Antibody variants against glycine dehydrogenase

The target is glycine dehydrogenase from Enterobacterales: MNNSAVQKPVSDAEIDALAEQVKKQIDQLFAAEAIHANAVQQQMLASHVRAMALRSLTGEPLPEVEAELFEDISPESMRLAQQVVDLFGNLPREETWLLSVHFEVAKSN

The starting antibody Fv, numbered sequentially along each chain, is: VH: QVQLVQSGAEVKKPGASVKVSCKASGYTFNVAKINWVRQAPGQGLEWMGWITPINDSTDYAQKVQGRVTMTADTSTSTAYMDLRSLRSDDTAVYYCARRDYLQPRTPFAVWGQGTTVTVSS VL: DIVMTQTPLSLSVTPGQPASISCKSSQSLNEGSSLIPLYWYLQKPGQPPQLLIYEVSNRFSGVPDRFSGSGSGTDFTLKISRVEAEDVGIYYCMQDEQRPYTFGQGTKVEIK

Here is the predicted structure of the unmutated complex.
């Protein structure tokens, strides 16, 4: 029996394109907020954004995490992270918590 | 690879202070909380508190509240634990341990080698 | 504070034989989450603690499959199916359900 309903798998090219698009938005946001990430932080951020793009396109779930760990991240970093998470349109709140760490770290430079 | 390297052993008299350092090599100092855990001779592990280097947020265990200050210097990737008004029962090995925001399910996966603090008259 | 109680406090094991360590918490650790914040650490002689098991039953990277964890509520167990010489040290359970984070008093494992 042919089950031709199998959807095309998400390609690496599609993941990379979405990740780059979002990363450009982050770069613009950082410039507007006078946030200056160093080279290592930029590399970690780019890798994280690619993982977000993968989850957004494939529906792969983010493992559950406890909100308490993030209680000391600044409201500003949370707000900026939420703006970026919202660009994907389909990611859960926990993505904002994880992304906010990258933003908090970059702010402290 | 992440490593935590601590300052050397200290011998102190009661009433003195000690400041232990914990230097992270490499990279990702700011994506973690640095926790301090001590171990008295022949005893178990006791959590003392944590410092978040990126914003200086702290939380201290009640037993040491008022005597401890935990700080961080992000420019040198170094955390510090300053314990004041030392007593003989503060004699212990003091460990720093890393709690990574980006590995939230595996607390204290990386530990420093420990710093022996001896408090004796 | 959540008190973590380990039994036995000491264990002398013939090489190749199993070992079992109990950890009991003074209150349930599975409140408000599907992930239970119970962990096991090994402190080998002269070394800092190292993570073995996270969230009751998950082996940390590089941990041999002879180590297994189980339990729920207030009762947790670490098992070593075949004790080897490298397994000597003190085993601690730990909870991070609430601060202060607390450890059991430790179980020393020795080879006979």
């Amino acid at each position: 029996m042919n089950n031709s309903a199998v959807q095309k798998p998400v390609s690496d090219a599609e993941i990379d394109a979405l990740a780059e698009q979002v990363k450009k938005q982050i770069d613009q946001l950082f410039a507007a907020e006078a946030i200056h990430a160093n080279a290592v932080q930029q590399q970690m951020l780019a890798s994280h954004v690619r993982a977000m793009a993968l989850r957004s396109l494939t529906g792969e779930p983010l493992p559950e995490v406890e909100a308490e760990l993030f209680e000391d991240i600044s409201p500003e970093s949370m707000r900026l992270a939420q703006q970026v998470v919202d660009l994907f349109g389909n990611l859960p709140r926990e993505e904002t918590w994880l992304l906010s760490v990258h933003f908090e770290v970059a702010k402290s430079n | 690879q992440v490593q935590l390297v601590q300052s050397g052993a200290e011998v102190k008299k009661p009433g003195a202070s000690v400041k232990v350092s914990c230097k992270a090599s490499g990279y990702t100092f700011n994506v973690a909380k640095i926790n301090w855990v001590r171990q008295a001779p022949g005893q178990g592990l006791e959590w003392m508190g944590w410092i978040t280097p990126i914003n200086d947020s702290t939380d201290y265990a009640q037993k040491v509240q008022g005597r401890v200050t935990m700080t961080a210097d992000t420019s040198t990737s170094t955390a510090y634990m300053d314990l004041r008004s030392l007593r003989s029962d503060d004699t212990a090995v003091y460990y720093c341990a890393r709690r990574d925001y980006l590995q939230p399910r595996t607390p204290f996966a990386v530990w420093g080698q420990g710093t022996t603090v001896t408090v004796s008259s | 504070d959540i008190v973590m109680t380990q039994t036995p406090l000491s264990l002398s094991v013939t090489p190749g034989q199993p070992a079992s360590i109990s950890c009991k918490s003074s209150q349930s650790l599975n409140e408000g989450s599907s992930l239970i914040p119970l962990y096991w650490y090994l402190q080998k002689p002269g070394q800092p603690p190292q993570l073995l098991i996270y969230e009751v039953s998950n082996r940390f990277s590089g941990v041999p499959d002879r180590f297994s964890g189980s339990g729920s509520g207030t009762d947790f167990t670490l098992k070593i199916s075949r004790v080897e010489a490298e397994d000597v040290g003190i085993y601690y359970c730990m909870q991070d359900e609430q601060r202060p984070y607390t450890f059991g008093q430790g179980t020393k494992v020795e080879i006979k």

All structures and binding outcomes here are computed predictions, not measurements.

Q: Could you check whether light-chain D96->T gives the target a stronger partner than the starting design?

A: Yes, a far stronger one is predicted. In CDR-L3, aspartate makes no steady contact, whereas threonine hydrogen-bonds to target E66. Light-chain L35 also gains contact with E66, and heavy-chain R105 with target P63. Removing a negative charge beside this acidic loop probably helps. This candidate becomes the current lead.

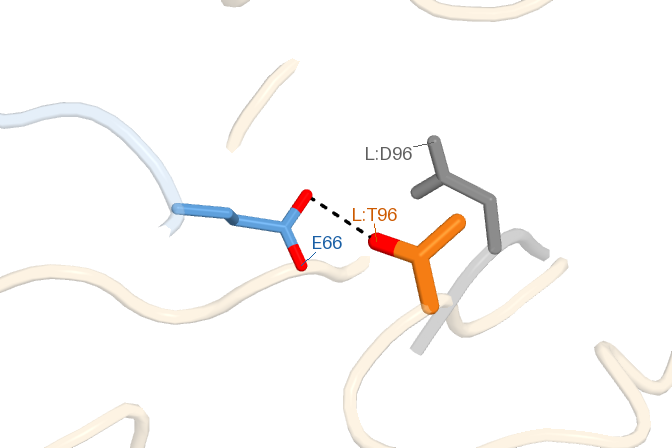
Light-chain D96->T beside target E66, with the old side chain gray, the new one orange and the target blue. These views use one predicted model apiece and draw its polar contacts as dashes; some don't hold up in repeat predictions, and the text doesn't count them.

Q: Is the current lead improved by heavy-chain N55->T + light-chain E31->Q?

A: It appears so; predicted binding improves. In CDR-H2, asparagine hydrogen-bonds to target E104 and the D72 backbone, while threonine bonds to D72 and rests against E104. New hydrogen bonds also join heavy-chain S57 to D72 and the light-chain L35 backbone to target E64. Light-chain position 31 has no steady contact either way, but the credit cannot be divided. Both changes are carried forward.

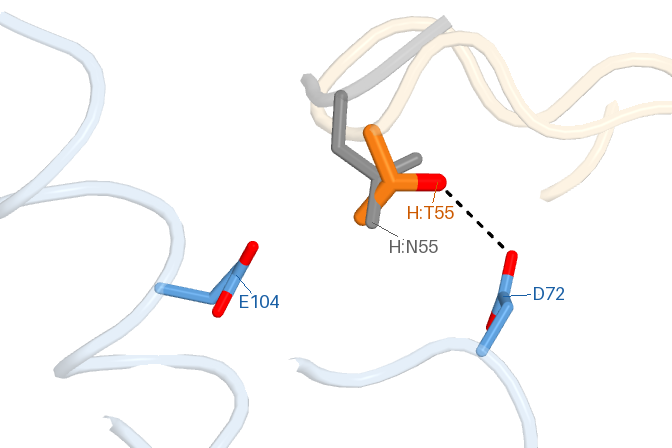
Heavy-chain N55->T with target D72 and E104.

Q: If the binder carried heavy-chain R99->M, would binding get stronger?

A: No, it is predicted to weaken greatly. Methionine keeps this CDR-H3 position against target L69 but loses arginine's salt bridges to E66 and E68, and hydrogen bonds elsewhere disappear. The acidic loop seems to need the positive charge.

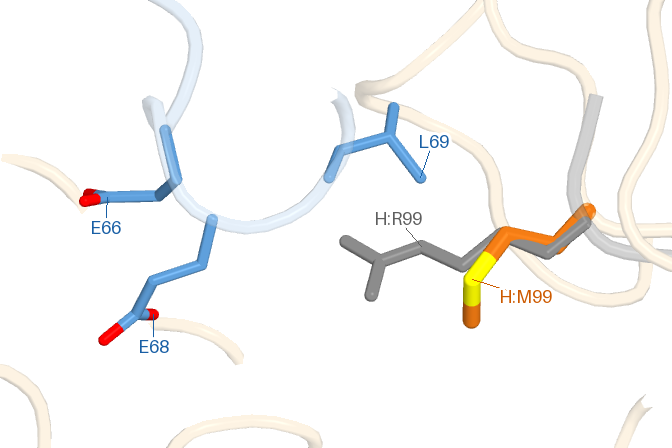
Heavy-chain R99->M with target E66, E68 and L69.

Q: Does heavy-chain N30->Q + light-chain L35->I make a stronger partner than the current lead?

A: No, a weaker one is predicted. Glutamine touches target V105 as asparagine does. Isoleucine in CDR-L1 still lies along target E64, V65 and E66, but the backbone hydrogen bond to E64 is gone. Branching near the backbone may fit poorly, though either change could be responsible.

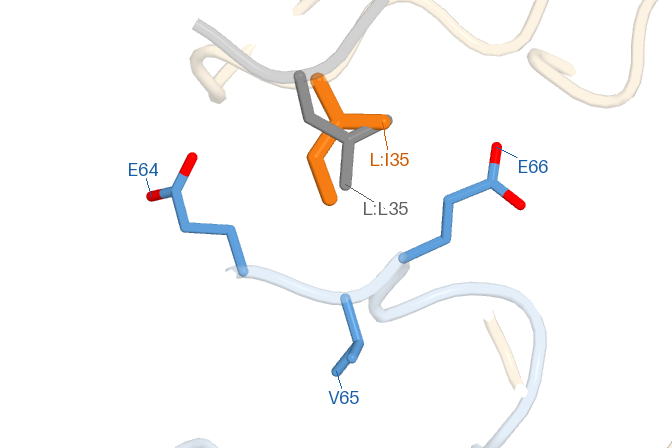
Light-chain L35->I with target E64, V65 and E66.

Q: Is this binder improved by heavy-chain T55->Y + light-chain R99->N?

A: It appears not; predicted binding is far worse, and the candidate cannot be placed reliably. In the current lead, the threonine meets target D72 and E104, and the arginine forms salt bridges with E68 and E71. Crowding by tyrosine and lost charge pairing are both plausible causes.

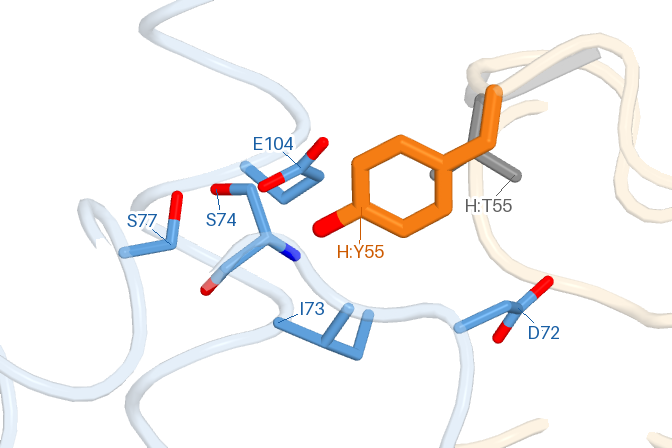
Heavy-chain T55->Y overlaid on the earlier design's pose, with target D72, I73, S74, S77 and E104.

Q: With light-chain L35->F + light-chain T96->D, would binding get stronger?

A: No, modelled binding falls sharply. Phenylalanine loses leucine's contact with target V65 and its backbone bond to E64. Aspartate gives up the hydrogen bond to target E66 and only grazes E68, while heavy-chain R99 loses both salt bridges. Returning a negative charge to this acidic neighborhood probably contributes.

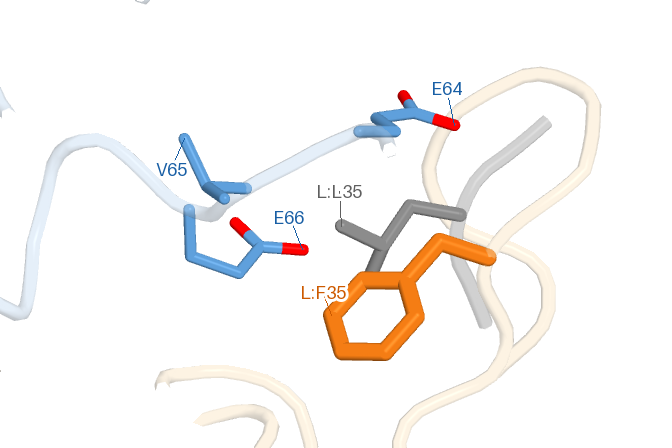
Light-chain L35->F with target E64, V65 and E66.

Q: Could you check whether heavy-chain Y27->F + light-chain L35->Y makes a stronger partner?

A: The prediction is a much weaker one. Heavy-chain Y27, in CDR-H1, lies against the target's helical residues V40, Q41 and M44 and hydrogen-bonds to H102. Phenylalanine holds none of these contacts, suggesting that the hydroxyl anchors the ring. The new light-chain tyrosine keeps the backbone bond to target E64 but loses packing against E64 and V65, so it may share the blame.

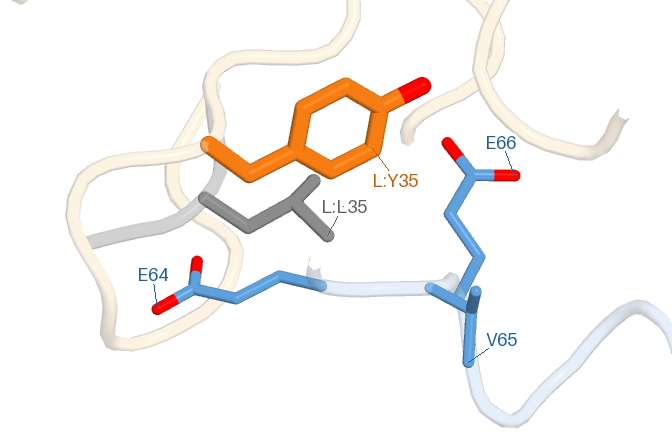
Light-chain L35->Y with target E64, V65 and E66.

Q: Is the current lead improved by heavy-chain V31->A + light-chain S34->R?

A: It appears not; predicted binding is about the same. Valine's packing against target V101 gives way to alanine's faint contact with V101 and V105. Arginine merely brushes target E64, where serine makes a hydrogen bond. Neither original contact seems essential, and the current lead stays.

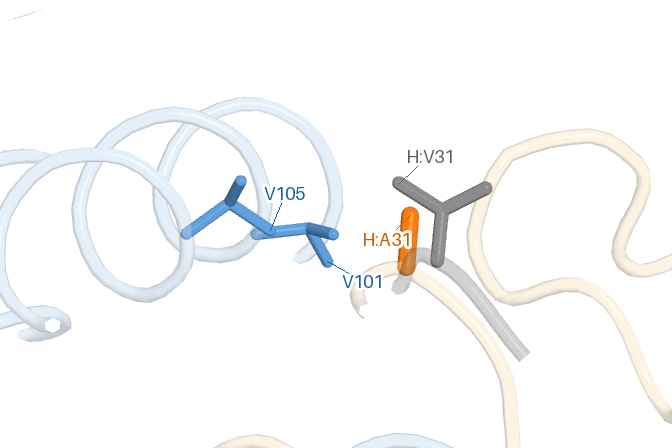
Heavy-chain V31->A with target V101 and V105.

Q: If the binder carried heavy-chain Y27->I + heavy-chain N30->P, would it bind more strongly?

A: No, it is expected to bind far more weakly, and no dependable pose emerges. Isoleucine cannot supply tyrosine's hydrogen bond to target H102, and proline may distort CDR-H1 where asparagine meets target V105. Both explanations are inferences.

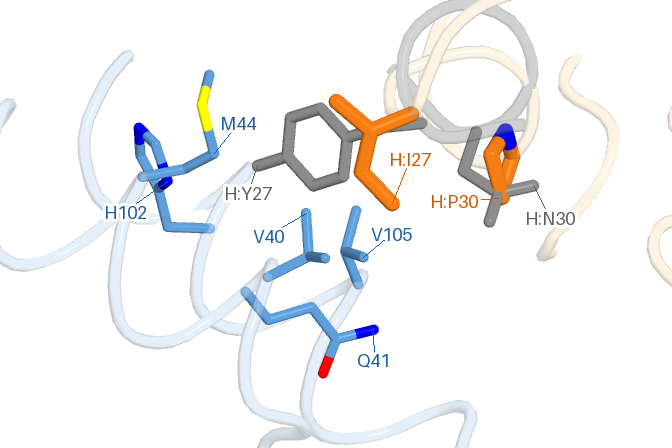
Heavy-chain Y27->I + heavy-chain N30->P overlaid on the earlier design's pose, with target V40, Q41, M44, H102 and V105.

Q: Does heavy-chain K33->N + light-chain S33->N give the target a stronger partner?

A: No, a far weaker one is predicted, with its placement uncertain. In the current lead, the lysine lies against target L69 and forms a salt bridge with D72, while the serine hydrogen-bonds to E64. A short, neutral asparagine cannot replace that bridge, which may explain part of the drop.

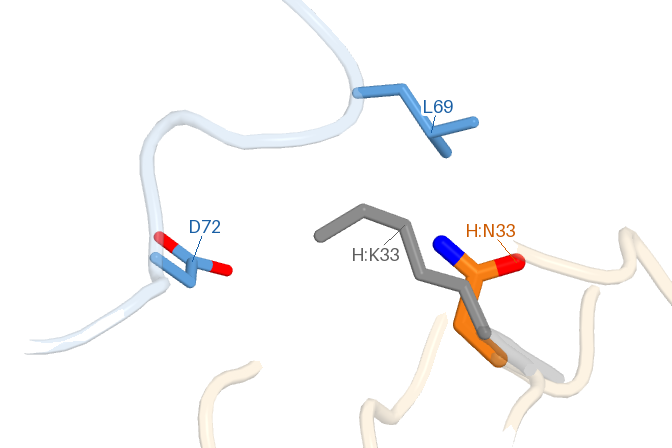
Heavy-chain K33->N with target L69 and D72.

Q: Is this binder improved by heavy-chain N30->L + light-chain E97->R?

A: It appears so; computed binding strengthens. Leucine, like asparagine, sits against target V105, and light-chain position 97 only skims E66 before and after. Light-chain S33 gains a backbone bond to target E64, and light-chain R99 gains packing against E68. Leucine may better suit the nonpolar valine, and arginine the acidic loop, but neither is tested alone. This candidate becomes the current lead.

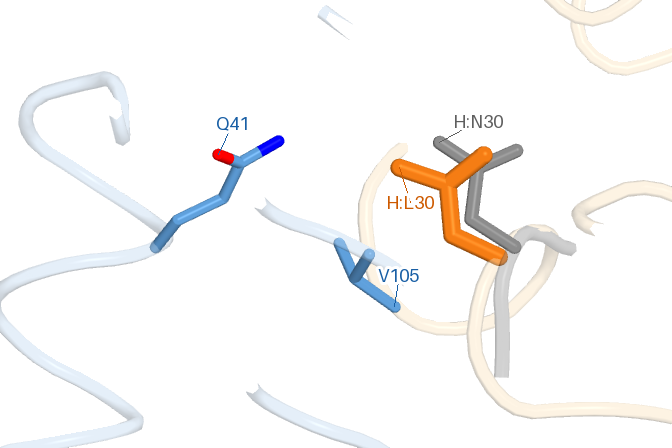
Heavy-chain N30->L with target Q41 and V105.

Q: With light-chain L35->K, would binding get stronger?

A: No, it is predicted to weaken instead. Lysine still touches target E64 but loses the backbone bond to it and the contacts with V65 and E66. Light-chain S33 and S34 also lose their backbone bonds to E64. Fit seems to matter more here than complementary charge.

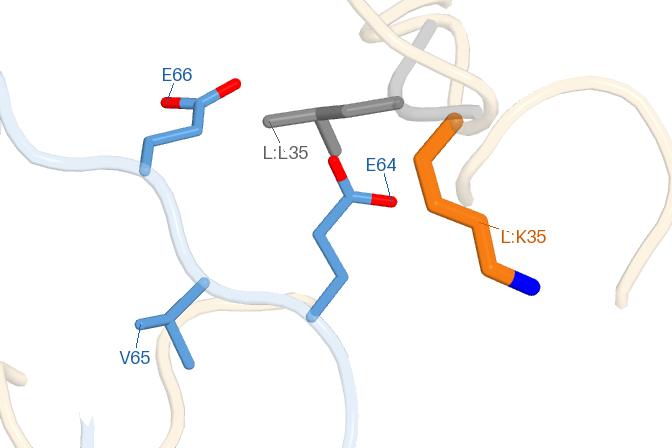
Light-chain L35->K with target E64, V65 and E66.

Q: Could you check whether heavy-chain Y27->K + heavy-chain R99->W makes a stronger partner?

A: It makes a much weaker one in the model. Lysine retains only a glancing contact with target V40 from tyrosine's whole patch. Tryptophan covers target E66 and L69 but cannot form arginine's salt bridge to E66. Either loss could be costly.

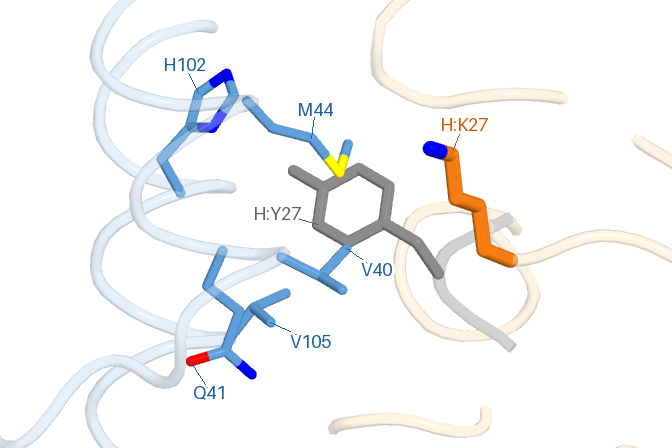
Heavy-chain Y27->K with target V40, Q41, M44, H102 and V105.

Q: Is the current lead improved by heavy-chain R99->L + heavy-chain Y101->F?

A: It appears not; predicted binding worsens greatly. Leucine keeps target L69 but loses the E66 salt bridge. Phenylalanine keeps target F70 and V101 but loses L69, I73 and the hydrogen bond to D72. Heavy-chain K33 and W50 make new contacts with L69, apparently too little to compensate.

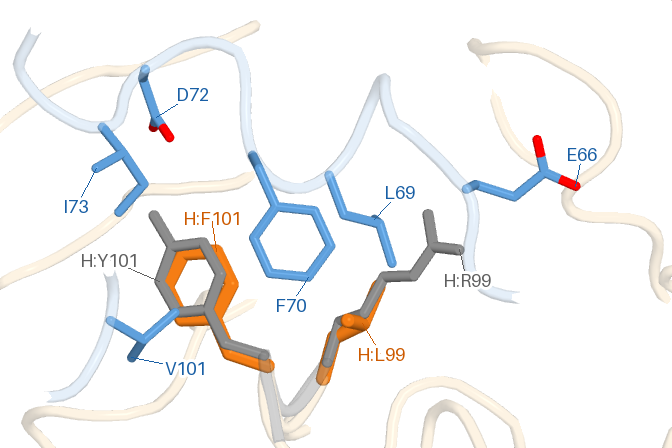
Heavy-chain R99->L + heavy-chain Y101->F with target E66, L69, F70, D72, I73 and V101.

Q: If the binder carried heavy-chain D56->G, would binding get stronger?

A: No, it is expected to stay about the same. Neither residue contacts the target steadily. Neighboring heavy-chain S57 loses its hydrogen bond to target D72, which suggests that this bond is dispensable. The change is not kept.

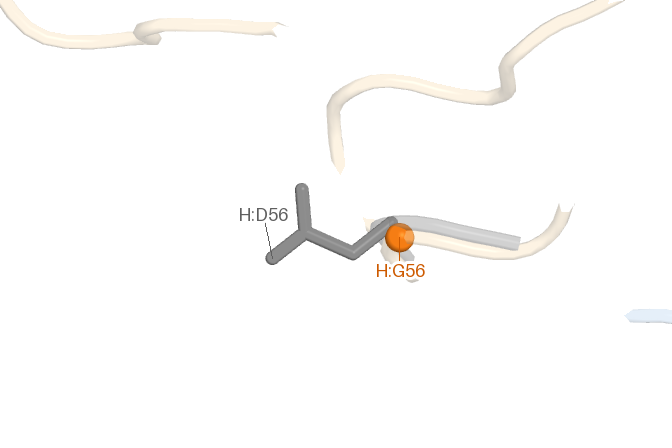
Heavy-chain D56->G, with no target residue near enough to draw.

Q: Does heavy-chain R99->Q + light-chain L35->R make a stronger partner than the current lead?

A: No, a far weaker one is predicted. Glutamine stays against target L69 without the salt bridge to E66. The new light-chain arginine forms its own bridge to E66 and bonds to the E64 backbone, but loses leucine's contact with V65. Supplying the charge from another position does not seem to replace the original arrangement.

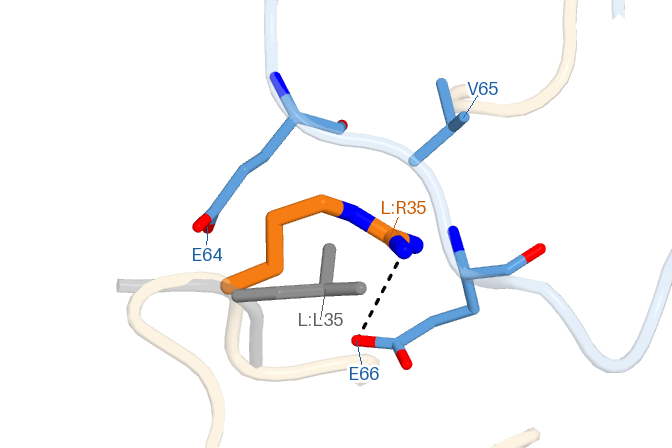
Light-chain L35->R with target E64, V65 and E66.

Q: Is this binder improved by light-chain L35->Y alone?

A: It appears not; modelled binding worsens. Tyrosine meets target E64 and E66 but loses V65 and the backbone bond to E64, while light-chain S34 and P37 also lose contacts. The ring may be too bulky for this stretch of loop.

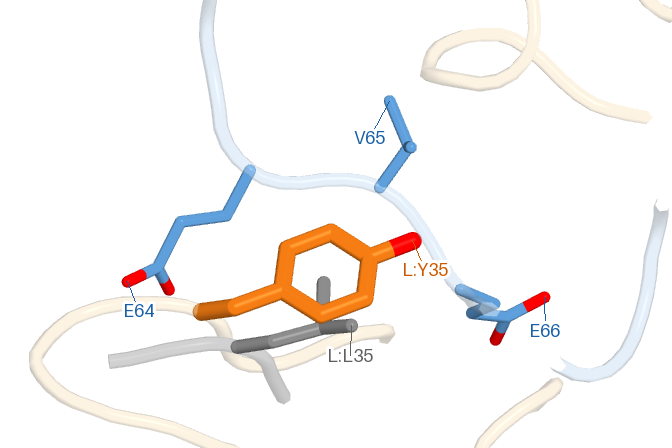
Light-chain L35->Y with target E64, V65 and E66.

The best design overall carries heavy-chain N30->L + N55->T and light-chain E31->Q + D96->T + E97->R, and is predicted to bind far better than the start: VH: QVQLVQSGAEVKKPGASVKVSCKASGYTFLVAKINWVRQAPGQGLEWMGWITPITDSTDYAQKVQGRVTMTADTSTSTAYMDLRSLRSDDTAVYYCARRDYLQPRTPFAVWGQGTTVTVSS VL: DIVMTQTPLSLSVTPGQPASISCKSSQSLNQGSSLIPLYWYLQKPGQPPQLLIYEVSNRFSGVPDRFSGSGSGTDFTLKISRVEAEDVGIYYCMQTRQRPYTFGQGTKVEIK

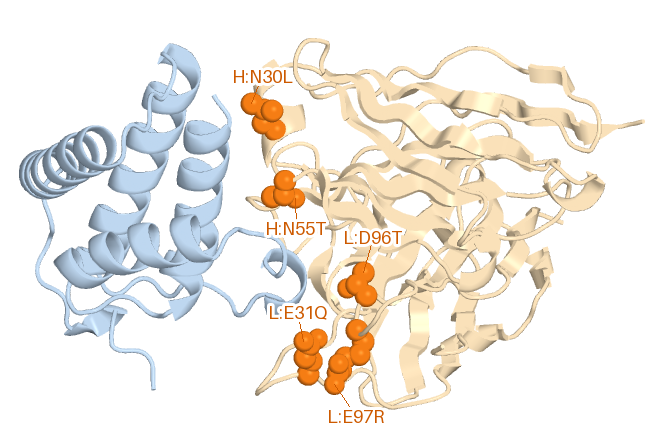
The final complex, with the target pale blue, the binder pale orange and side chains that differ from the start as orange spheres.

Along the target's acidic loop, the predictions favor well-placed positive charges: heavy-chain R99 at target E66, heavy-chain K33 at D72, and light-chain R99 at E68 and E71. Only the first is tested alone. They also favor small hydrogen-bonding side chains, with light-chain T96 at target E66 and heavy-chain T55 at D72, and leucine at light-chain 35 along target E64 to E66.

Paired changes suggest keeping heavy-chain Y27 against target V40, Q41, M44 and H102, and heavy-chain Y101 between the loop and target V101, since each tyrosine offers both packing and a hydrogen bond. Nonpolar heavy-chain L30 appears to suit target V105. The predictions discourage aspartate at light-chain 96, neutral replacements for heavy-chain R99, and aromatic or positive side chains at light-chain 35. Less certainly, they also discourage bulk at heavy-chain 55 and proline at heavy-chain 30.